A nanobody against the helical face of a DUF2383 protein

A histidine stands in the middle of this site, on a helical face that runs past small alanines toward a glutamate, with a proline-bearing loop close by. The target is a DUF2383 domain-containing protein from Alphaproteobacteria, possibly just one domain of it. All structures and outcomes here are model predictions, untested by experiment.

Target sequence: MHHFSTVEMAVTETLLTLAKASSQSEKIRLRQLIGQRFEDLAAAIGPEGPFSAKGHAAFAKLTHYREHQESFRALLCHGAIKVTVDQNCDWLLVIRSLSIRSRQSERGVVVMERIEAQSRLADLKREGQHLASILGQLRKAAEA

Starting nanobody, numbered sequentially along the chain: EVQLVESGGGLVQAGGSLRLSCVASGIIDGLNYMAWYRQPPGNERDWVATIVKERTGYADSVKGRFTVSRDNAKNTLYLQMNSLEPEDTATYYCWDILRDIWGQGTLVTVSS

Here is the predicted structure of the unmutated complex.
Amino acid sequence: MHHFSTVEMAVTETLLTLAKASSQSEKIRLRQLIGQRFEDLAAAIGPEGPFSAKGHAAFAKLTHYREHQESFRALLCHGAIKVTVDQNCDWLLVIRSLSIRSRQSERGVVVMERIEAQSRLADLKREGQHLASILGQLRKAAEA
Amino acid sequence: EVQLVESGGGLVQAGGSLRLSCVASGIIDGLNYMAWYRQPPGNERDWVATIVKERTGYADSVKGRFTVSRDNAKNTLYLQMNSLEPEDTATYYCWDILRDIWGQGTLVTVSS
């Protein structure tokens, strides 16, 4: 929860900064819902947005973060989740899912040992922090 | 380990065309977060083009003349450069944005 809030604040502050830097003809959209703000930021720094030149690296990382979050969220929301115990009395996380990636549909079972599950959560935290950092760099570049 | 190797650079006359290649080894997820940069002699590296999933973006100075593309079966990123001008002279680099990995570069020289 804390890490989602940090990313959400970074997205919102970046939109506000870009809105101040934009001209009237290039107005930056800032909608009320946080999911809409992710979309608004992606549009502003994406290939057809007014800040595509300064924001292309941030756009790549934002796009990856959104897809990583949606993939993981979709697994948690739509997958059949089971926690079981292995031969050493450690937890295993088993998720059954259907996904489409790299132009192929995949039906899979994701099995995570406890250490891997803890590592995936740490990765999610780290990716959020990295996204907030690159958005901070973008804010500084846009204000210069 | 991921490695990027650029090729296809060389000497070309103004108005000519050239296609650069960037071969990636060790990537199995496709070339979904990639960019081309260039460094003119004595200058800083400048952004040229980006491909993110199915979307592409270009610096204003190359828009309409350069096209970025990829062939995931060959793990290769391409930069088609048309209507070349002397200011396009630079060492061209490919960049894997998420892994922060750069190739060693390929030199393009455009003579007038």

That histidine is target His56, met by the binder's framework residues Tyr37 and Trp47. Binder Tyr33 in CDR1 lies across Ala60, Thr63 and His64, while CDR2 stretches from Pro47 to Glu67 and CDR3 covers Ala57 through His64. Each mutant is made from, and compared with, the best design so far, which I call the reference.

Think of R55F+G57S, both in CDR2, as a predicted upgrade to binding. Binder Arg55 rests only on target Pro47, whereas Phe55 also reaches Phe59, and Ser57 settles against the proline that Gly57 merely grazed. An aromatic ring plausibly suits this nonpolar patch better than a charge, though either mutation could be responsible. Both are carried into the new reference.

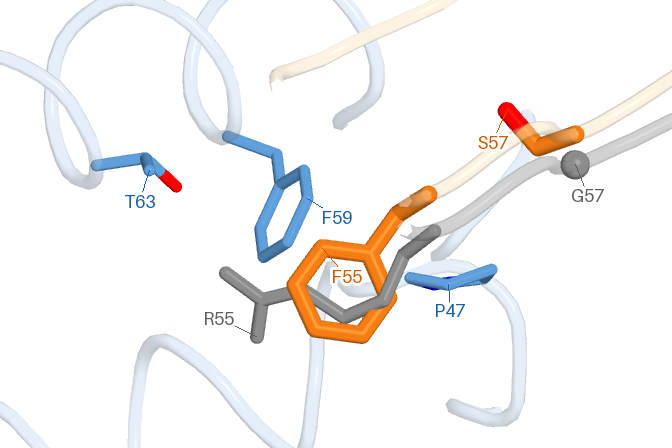
R55F+G57S beside target Pro47, Phe59 and Thr63, with old side chains in gray, new ones in orange and target residues in blue. The close-ups each come from a single predicted structure, whose polar contacts are dashed; the description keeps to bonds found in a majority of the models.

Per the model, binding after Y33D+W95F moves sharply downward, and the complex cannot be placed reliably. In the reference, binder Tyr33 covers target Ala60, Thr63 and His64 and hydrogen-bonds to Glu67, while Trp95 in CDR3 sits on Ala57. Aspartate would give up that cover and bring negative charge toward the glutamate, and phenylalanine offers less surface than tryptophan.

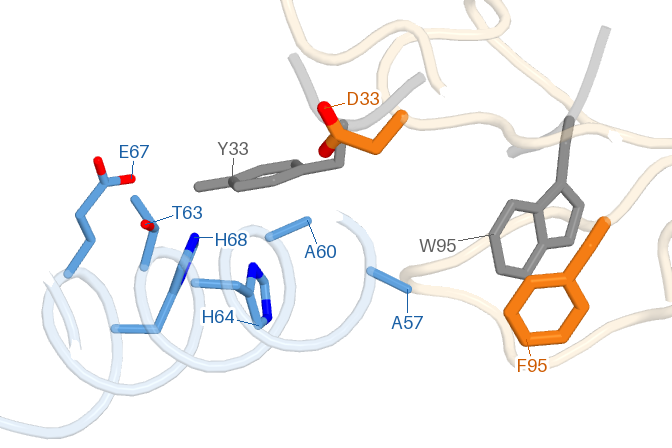
Y33D+W95F near target Ala57, Ala60, Thr63, His64 and Glu67.

Next is Y33V+T56R, and the predicted call is greatly reduced binding. With no trustworthy pose, I can only reason from the old contacts. Valine is probably too short to span the helix as Tyr33 does, and arginine adds a long, charged chain in CDR2 where binder Thr56 only brushes target Pro47.

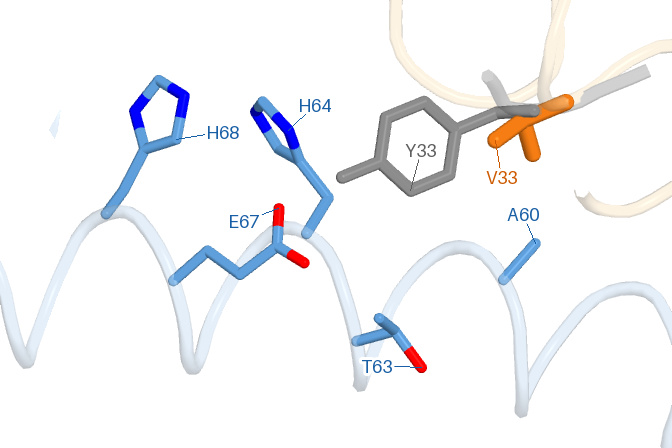
Y33V near target Ala60, Thr63, His64 and Glu67.

The computed affinity of Y33I+L98V trails the reference by a wide margin, again without a dependable pose. Isoleucine is hydrophobic but lacks the tyrosine's flat ring and hydroxyl. In CDR3, valine shortens the leucine that leans on target Lys61 and His64, so the pair may uncover His64 from both sides.

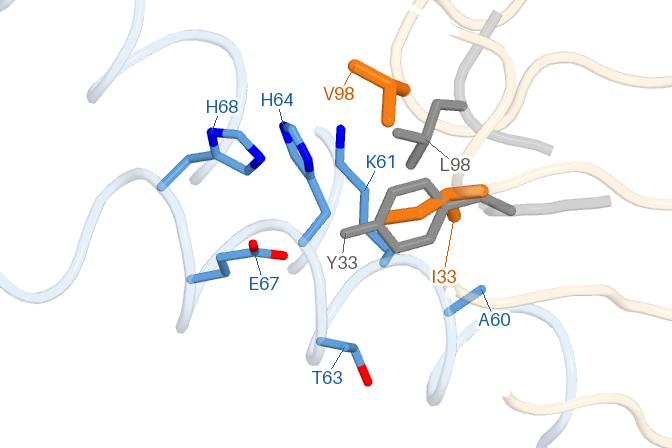
Y33I+L98V near target Ala60, Lys61, Thr63, His64 and Glu67.

Think of T50N+L98Y as a large downgrade in predicted binding. Binder Thr50 in CDR2 nestles against target His56, and asparagine trades its methyl and hydroxyl for a more polar amide. Tyrosine may be too bulky for the place Leu98 fills beside Lys61 and His64, but the pose is too uncertain to tell.

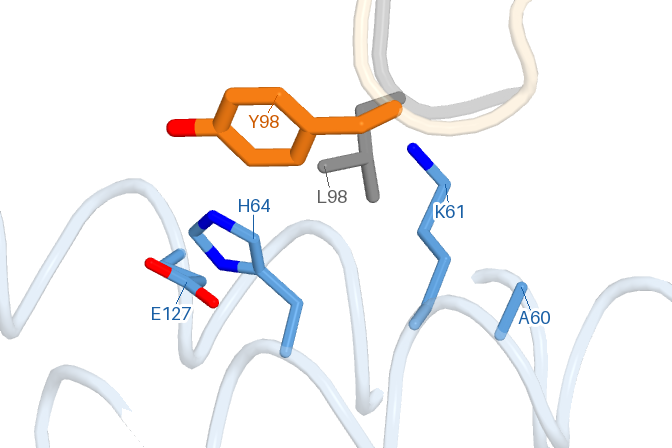
L98Y near target Ala60, Lys61 and His64.

Modelled binding after V52S+I97W falls steeply, and no convincing arrangement emerges. Binder Val52 in CDR2 fits against target Phe59, Ala60 and Thr63, a largely nonpolar surface that serine would fill poorly. Ile97 in CDR3 lies over Ala57 and Ala60, where the helix comes close and an indole may not find room.

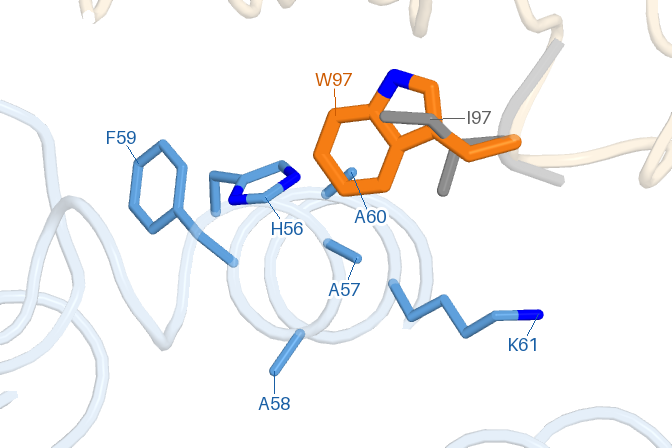
I97W laid onto the earlier design's pose, near target His56, Ala57, Ala60 and Lys61.

For F55W+S57F, the predicted call is enhanced binding. Binder Trp55 keeps the contacts with target Pro47 and Phe59. The visible gain is at 57, where serine met only Pro47 and phenylalanine extends to Gly46, Ser52, His56 and Phe59, apparently filling the space between loop and helix. Binder Tyr37 also closes against His56, and Thr50 gains a hydrogen bond to it, though Tyr33 no longer shows its bond to Glu67. The credit belongs to the pair, and this mutant becomes the reference.

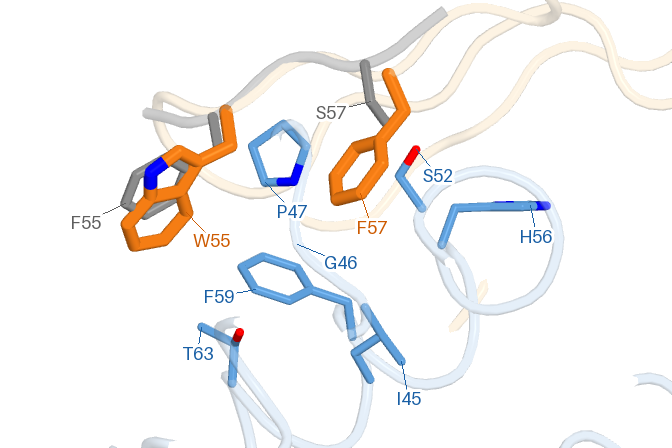
F55W+S57F near target Gly46, Pro47, Ser52, His56 and Phe59.

The expected affinity of T50Y+K53H falls far short of the new reference, and its pose is unresolved. Tyrosine could crowd target His56 where the small Thr50 makes its hydrogen bond. Histidine, shorter than lysine and mostly neutral, is unlikely to preserve the salt bridge from binder position 53 in CDR2 to target Glu67.

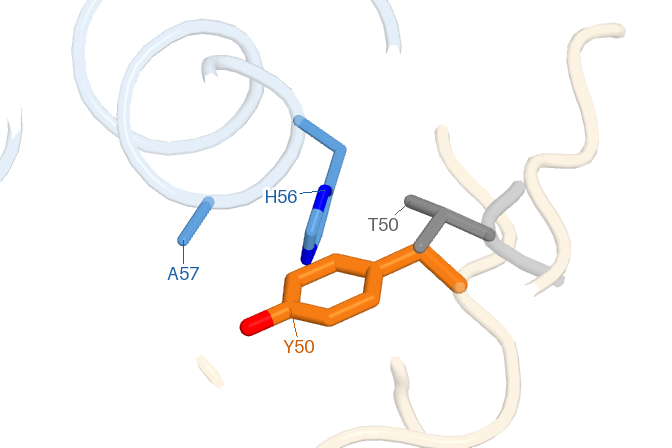
T50Y beside target His56 and Ala57.

Think of T50Q+F57V as a major predicted downgrade. Binder Gln50 still meets target His56, now hydrogen-bonding to its backbone, but Val57 retains only Pro47 and Ser52. Elsewhere, binder Tyr33 loses Ala60, Tyr37 loses its close fit against His56, and Trp95 loses Ala57. I read this as a loosening across the interface.

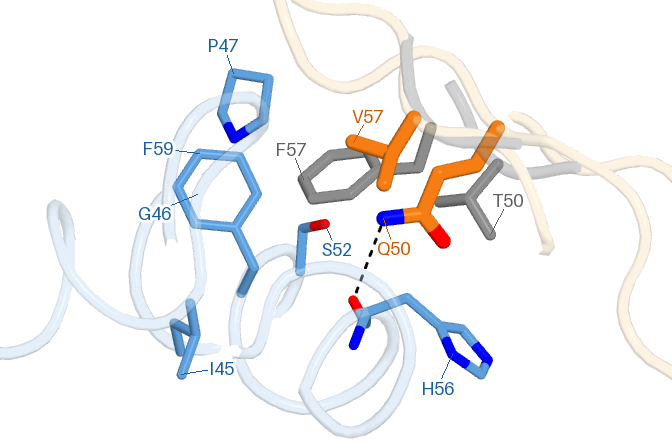
T50Q+F57V near target Gly46, Pro47, Ser52, His56 and Phe59.

Per the model, binding after K53H+F57K moves downward. Binder His53 keeps hold of target Glu67, with a hydrogen bond replacing the salt bridge. Lys57 hydrogen-bonds to Ser52 and touches Ala53 but abandons the loop, His56 and Phe59, while Trp55 picks up His56. These contacts seem to repay only part of the loss. Since K53H allows a pose here, T50Y was probably the greater disturbance earlier.

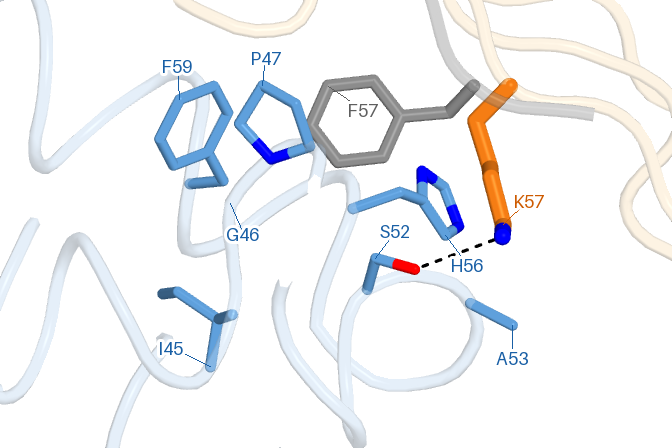
F57K near target Pro47, Ser52, Ala53, His56 and Phe59.

With Y33W+K53S, the predicted call is much weaker binding, and the model cannot settle on a complex. Tryptophan keeps binder position 33 aromatic, but its wider ring may sit badly on target Ala60, Thr63 and His64. Serine also removes the charge that pairs with Glu67, so I cannot blame the ring alone.

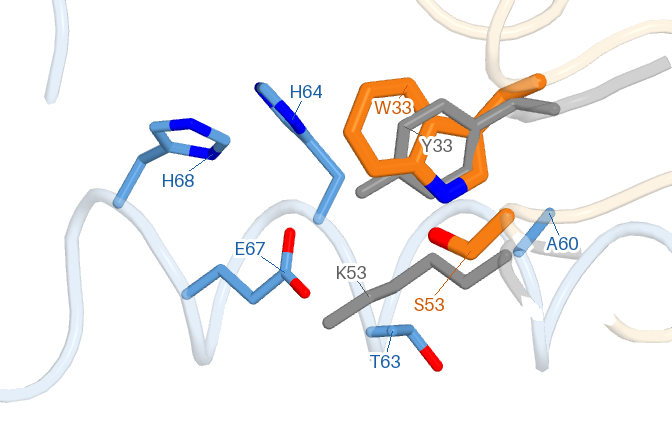
Y33W+K53S near target Ala60, Thr63, His64 and Glu67.

The modelled affinity of T50N+V52F lies far below the reference, with no credible pose to inspect. Asparagine alters the binder's hydrogen-bonding partner for target His56, and phenylalanine puts a ring where the compact Val52 already meets Phe59, Ala60 and Thr63. Crowding is a reasonable guess.

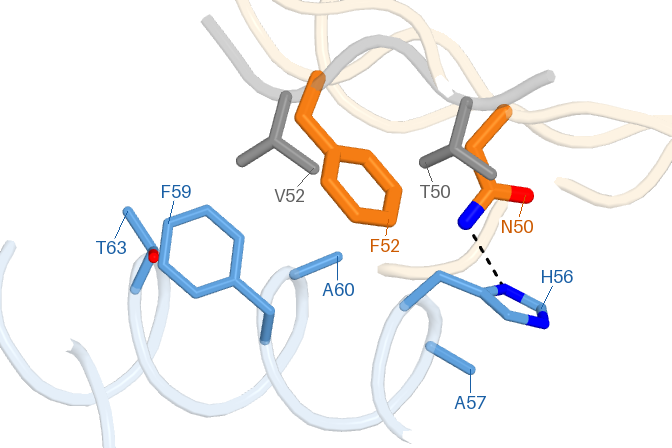
T50N+V52F near target His56, Phe59, Ala60 and Thr63.

Think of T56V+L98W as a downgrade in expected binding. Binder Val56 skims target Pro47 just as threonine did. Trp98 keeps His64 but loses Lys61 despite being larger, which suggests that leucine better matches the space between them.

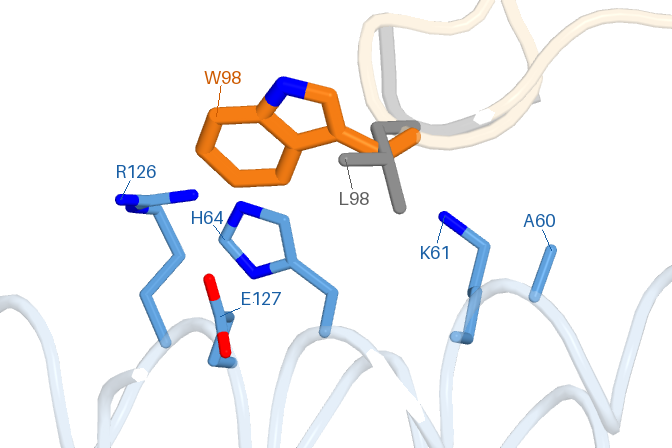
L98W near target Ala60, Lys61 and His64.

Computed binding after Y33G+T50V drops a long way. Binder Gly33 leaves only a faint touch on target Ala60, and Val50, though shaped like threonine, has no hydroxyl to bond with His56. Binder Lys53 gains Thr63 and Leu98 gains Ala60, both vacated by the tyrosine, but Tyr37 eases off His56 and Ile97 loses Lys61. The neighbors apparently cannot make up for the missing ring and hydrogen bond.

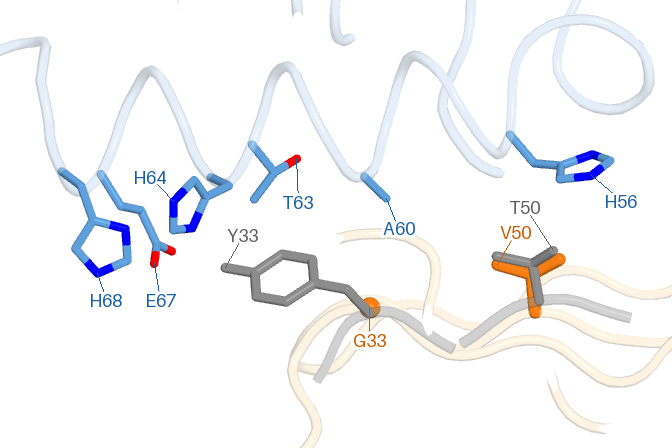
Y33G+T50V near target His56, Ala60, Thr63 and His64.

For F57I+I97F, the predicted call is heavily reduced binding, with the pose left in doubt. Isoleucine removes the ring that links the target's loop to His56 and Phe59. Phenylalanine adds a rigid one where binder Ile97 fits closely over Ala57, Ala60 and Lys61.

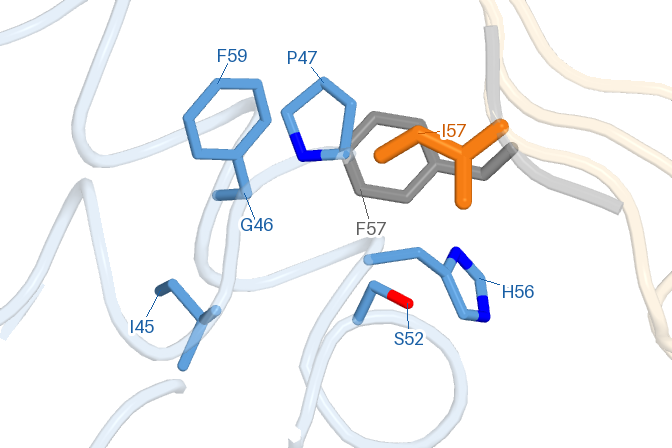
F57I near target Gly46, Pro47, Ser52, His56 and Phe59.

The predicted affinity of V52I+W55R trails the reference badly, and the binder finds no reliable placement. Arginine at 55 gives up the aromatic contact with target Pro47 and Phe59. The starting design held a pose with that arginine, however, so the extra carbon of Ile52 against the helix, or the combination, may matter too.

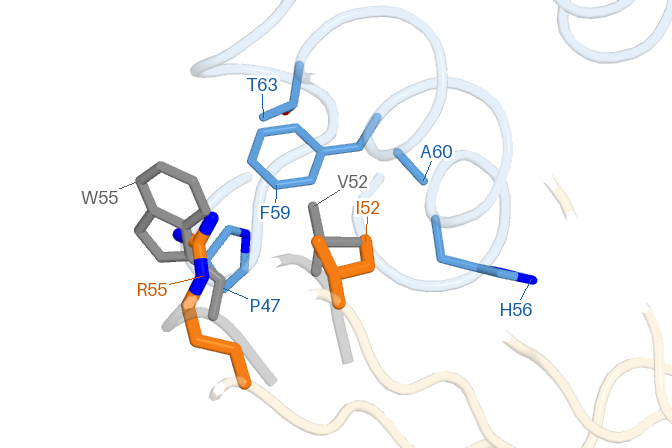
V52I+W55R near target Pro47, Phe59, Ala60 and Thr63.

Think of F57I+I97M as a steep predicted downgrade. Binder Ile57 keeps target Pro47, Ser52 and His56 but misses Gly46 and Phe59. Met97 stays on Ala57 and Ala60 and exchanges Lys61 for His56, while Trp95 loses Ala57 and Leu98 loses Lys61. Flexible methionine seems easier to accommodate than phenylalanine was alongside the same F57I, yet CDR3 still slips.

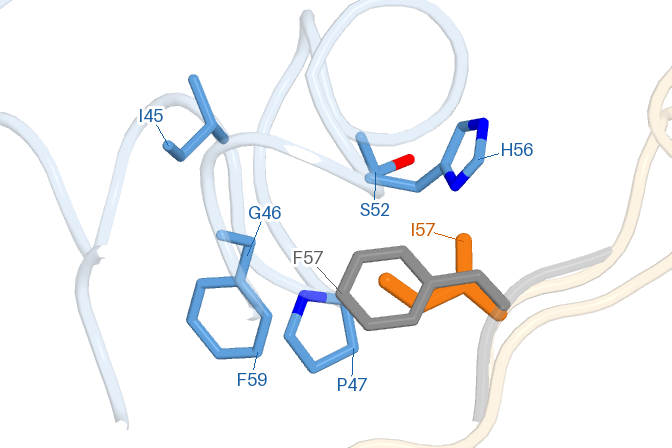
F57I beside target Pro47, Ser52, His56 and Phe59.

The best design overall is the F55W+S57F mutant, which amounts to R55W+G57F relative to the start. It is predicted to bind far better than the starting nanobody, with moderate confidence in the interface.

Final sequence: EVQLVESGGGLVQAGGSLRLSCVASGIIDGLNYMAWYRQPPGNERDWVATIVKEWTFYADSVKGRFTVSRDNAKNTLYLQMNSLEPEDTATYYCWDILRDIWGQGTLVTVSS

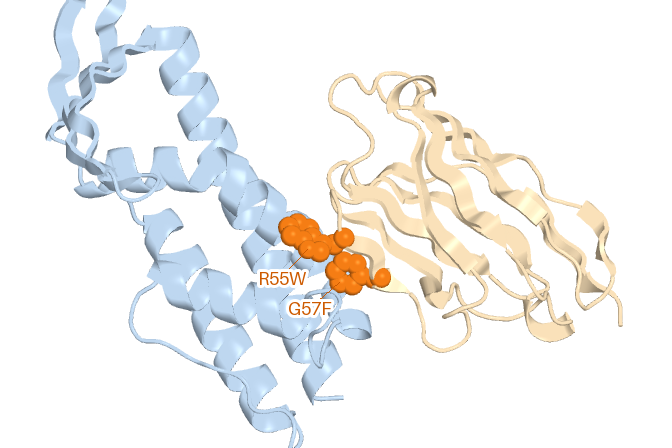
The whole final complex, with the target in pale blue, the binder in pale orange and side chains that differ from the start as orange spheres.

The predictions favor aromatic side chains at binder positions 55 and 57, with tryptophan against target Pro47 and Phe59 and phenylalanine bridging the loop and helix. Around target His56 they favor keeping Tyr37, Trp47 and the small, hydrogen-bonding Thr50. Along the helix, the preferred set is Tyr33 over Ala60, Thr63 and His64, compact Val52 beside Phe59, and positively charged Lys53 at Glu67. CDR3 completes the cover with Trp95 on Ala57 and medium-sized aliphatic chains at 97 and 98.

The predictions argue against replacing Tyr33 or Thr50, exchanging Phe57 for a branched or charged residue, resizing Val52, or putting rings at 97 and 98. Because the mutations all came in pairs, these preferences are inferred from combinations. The model rewards added aromatic bulk beside the proline loop and otherwise favors the close fit already present along the helix.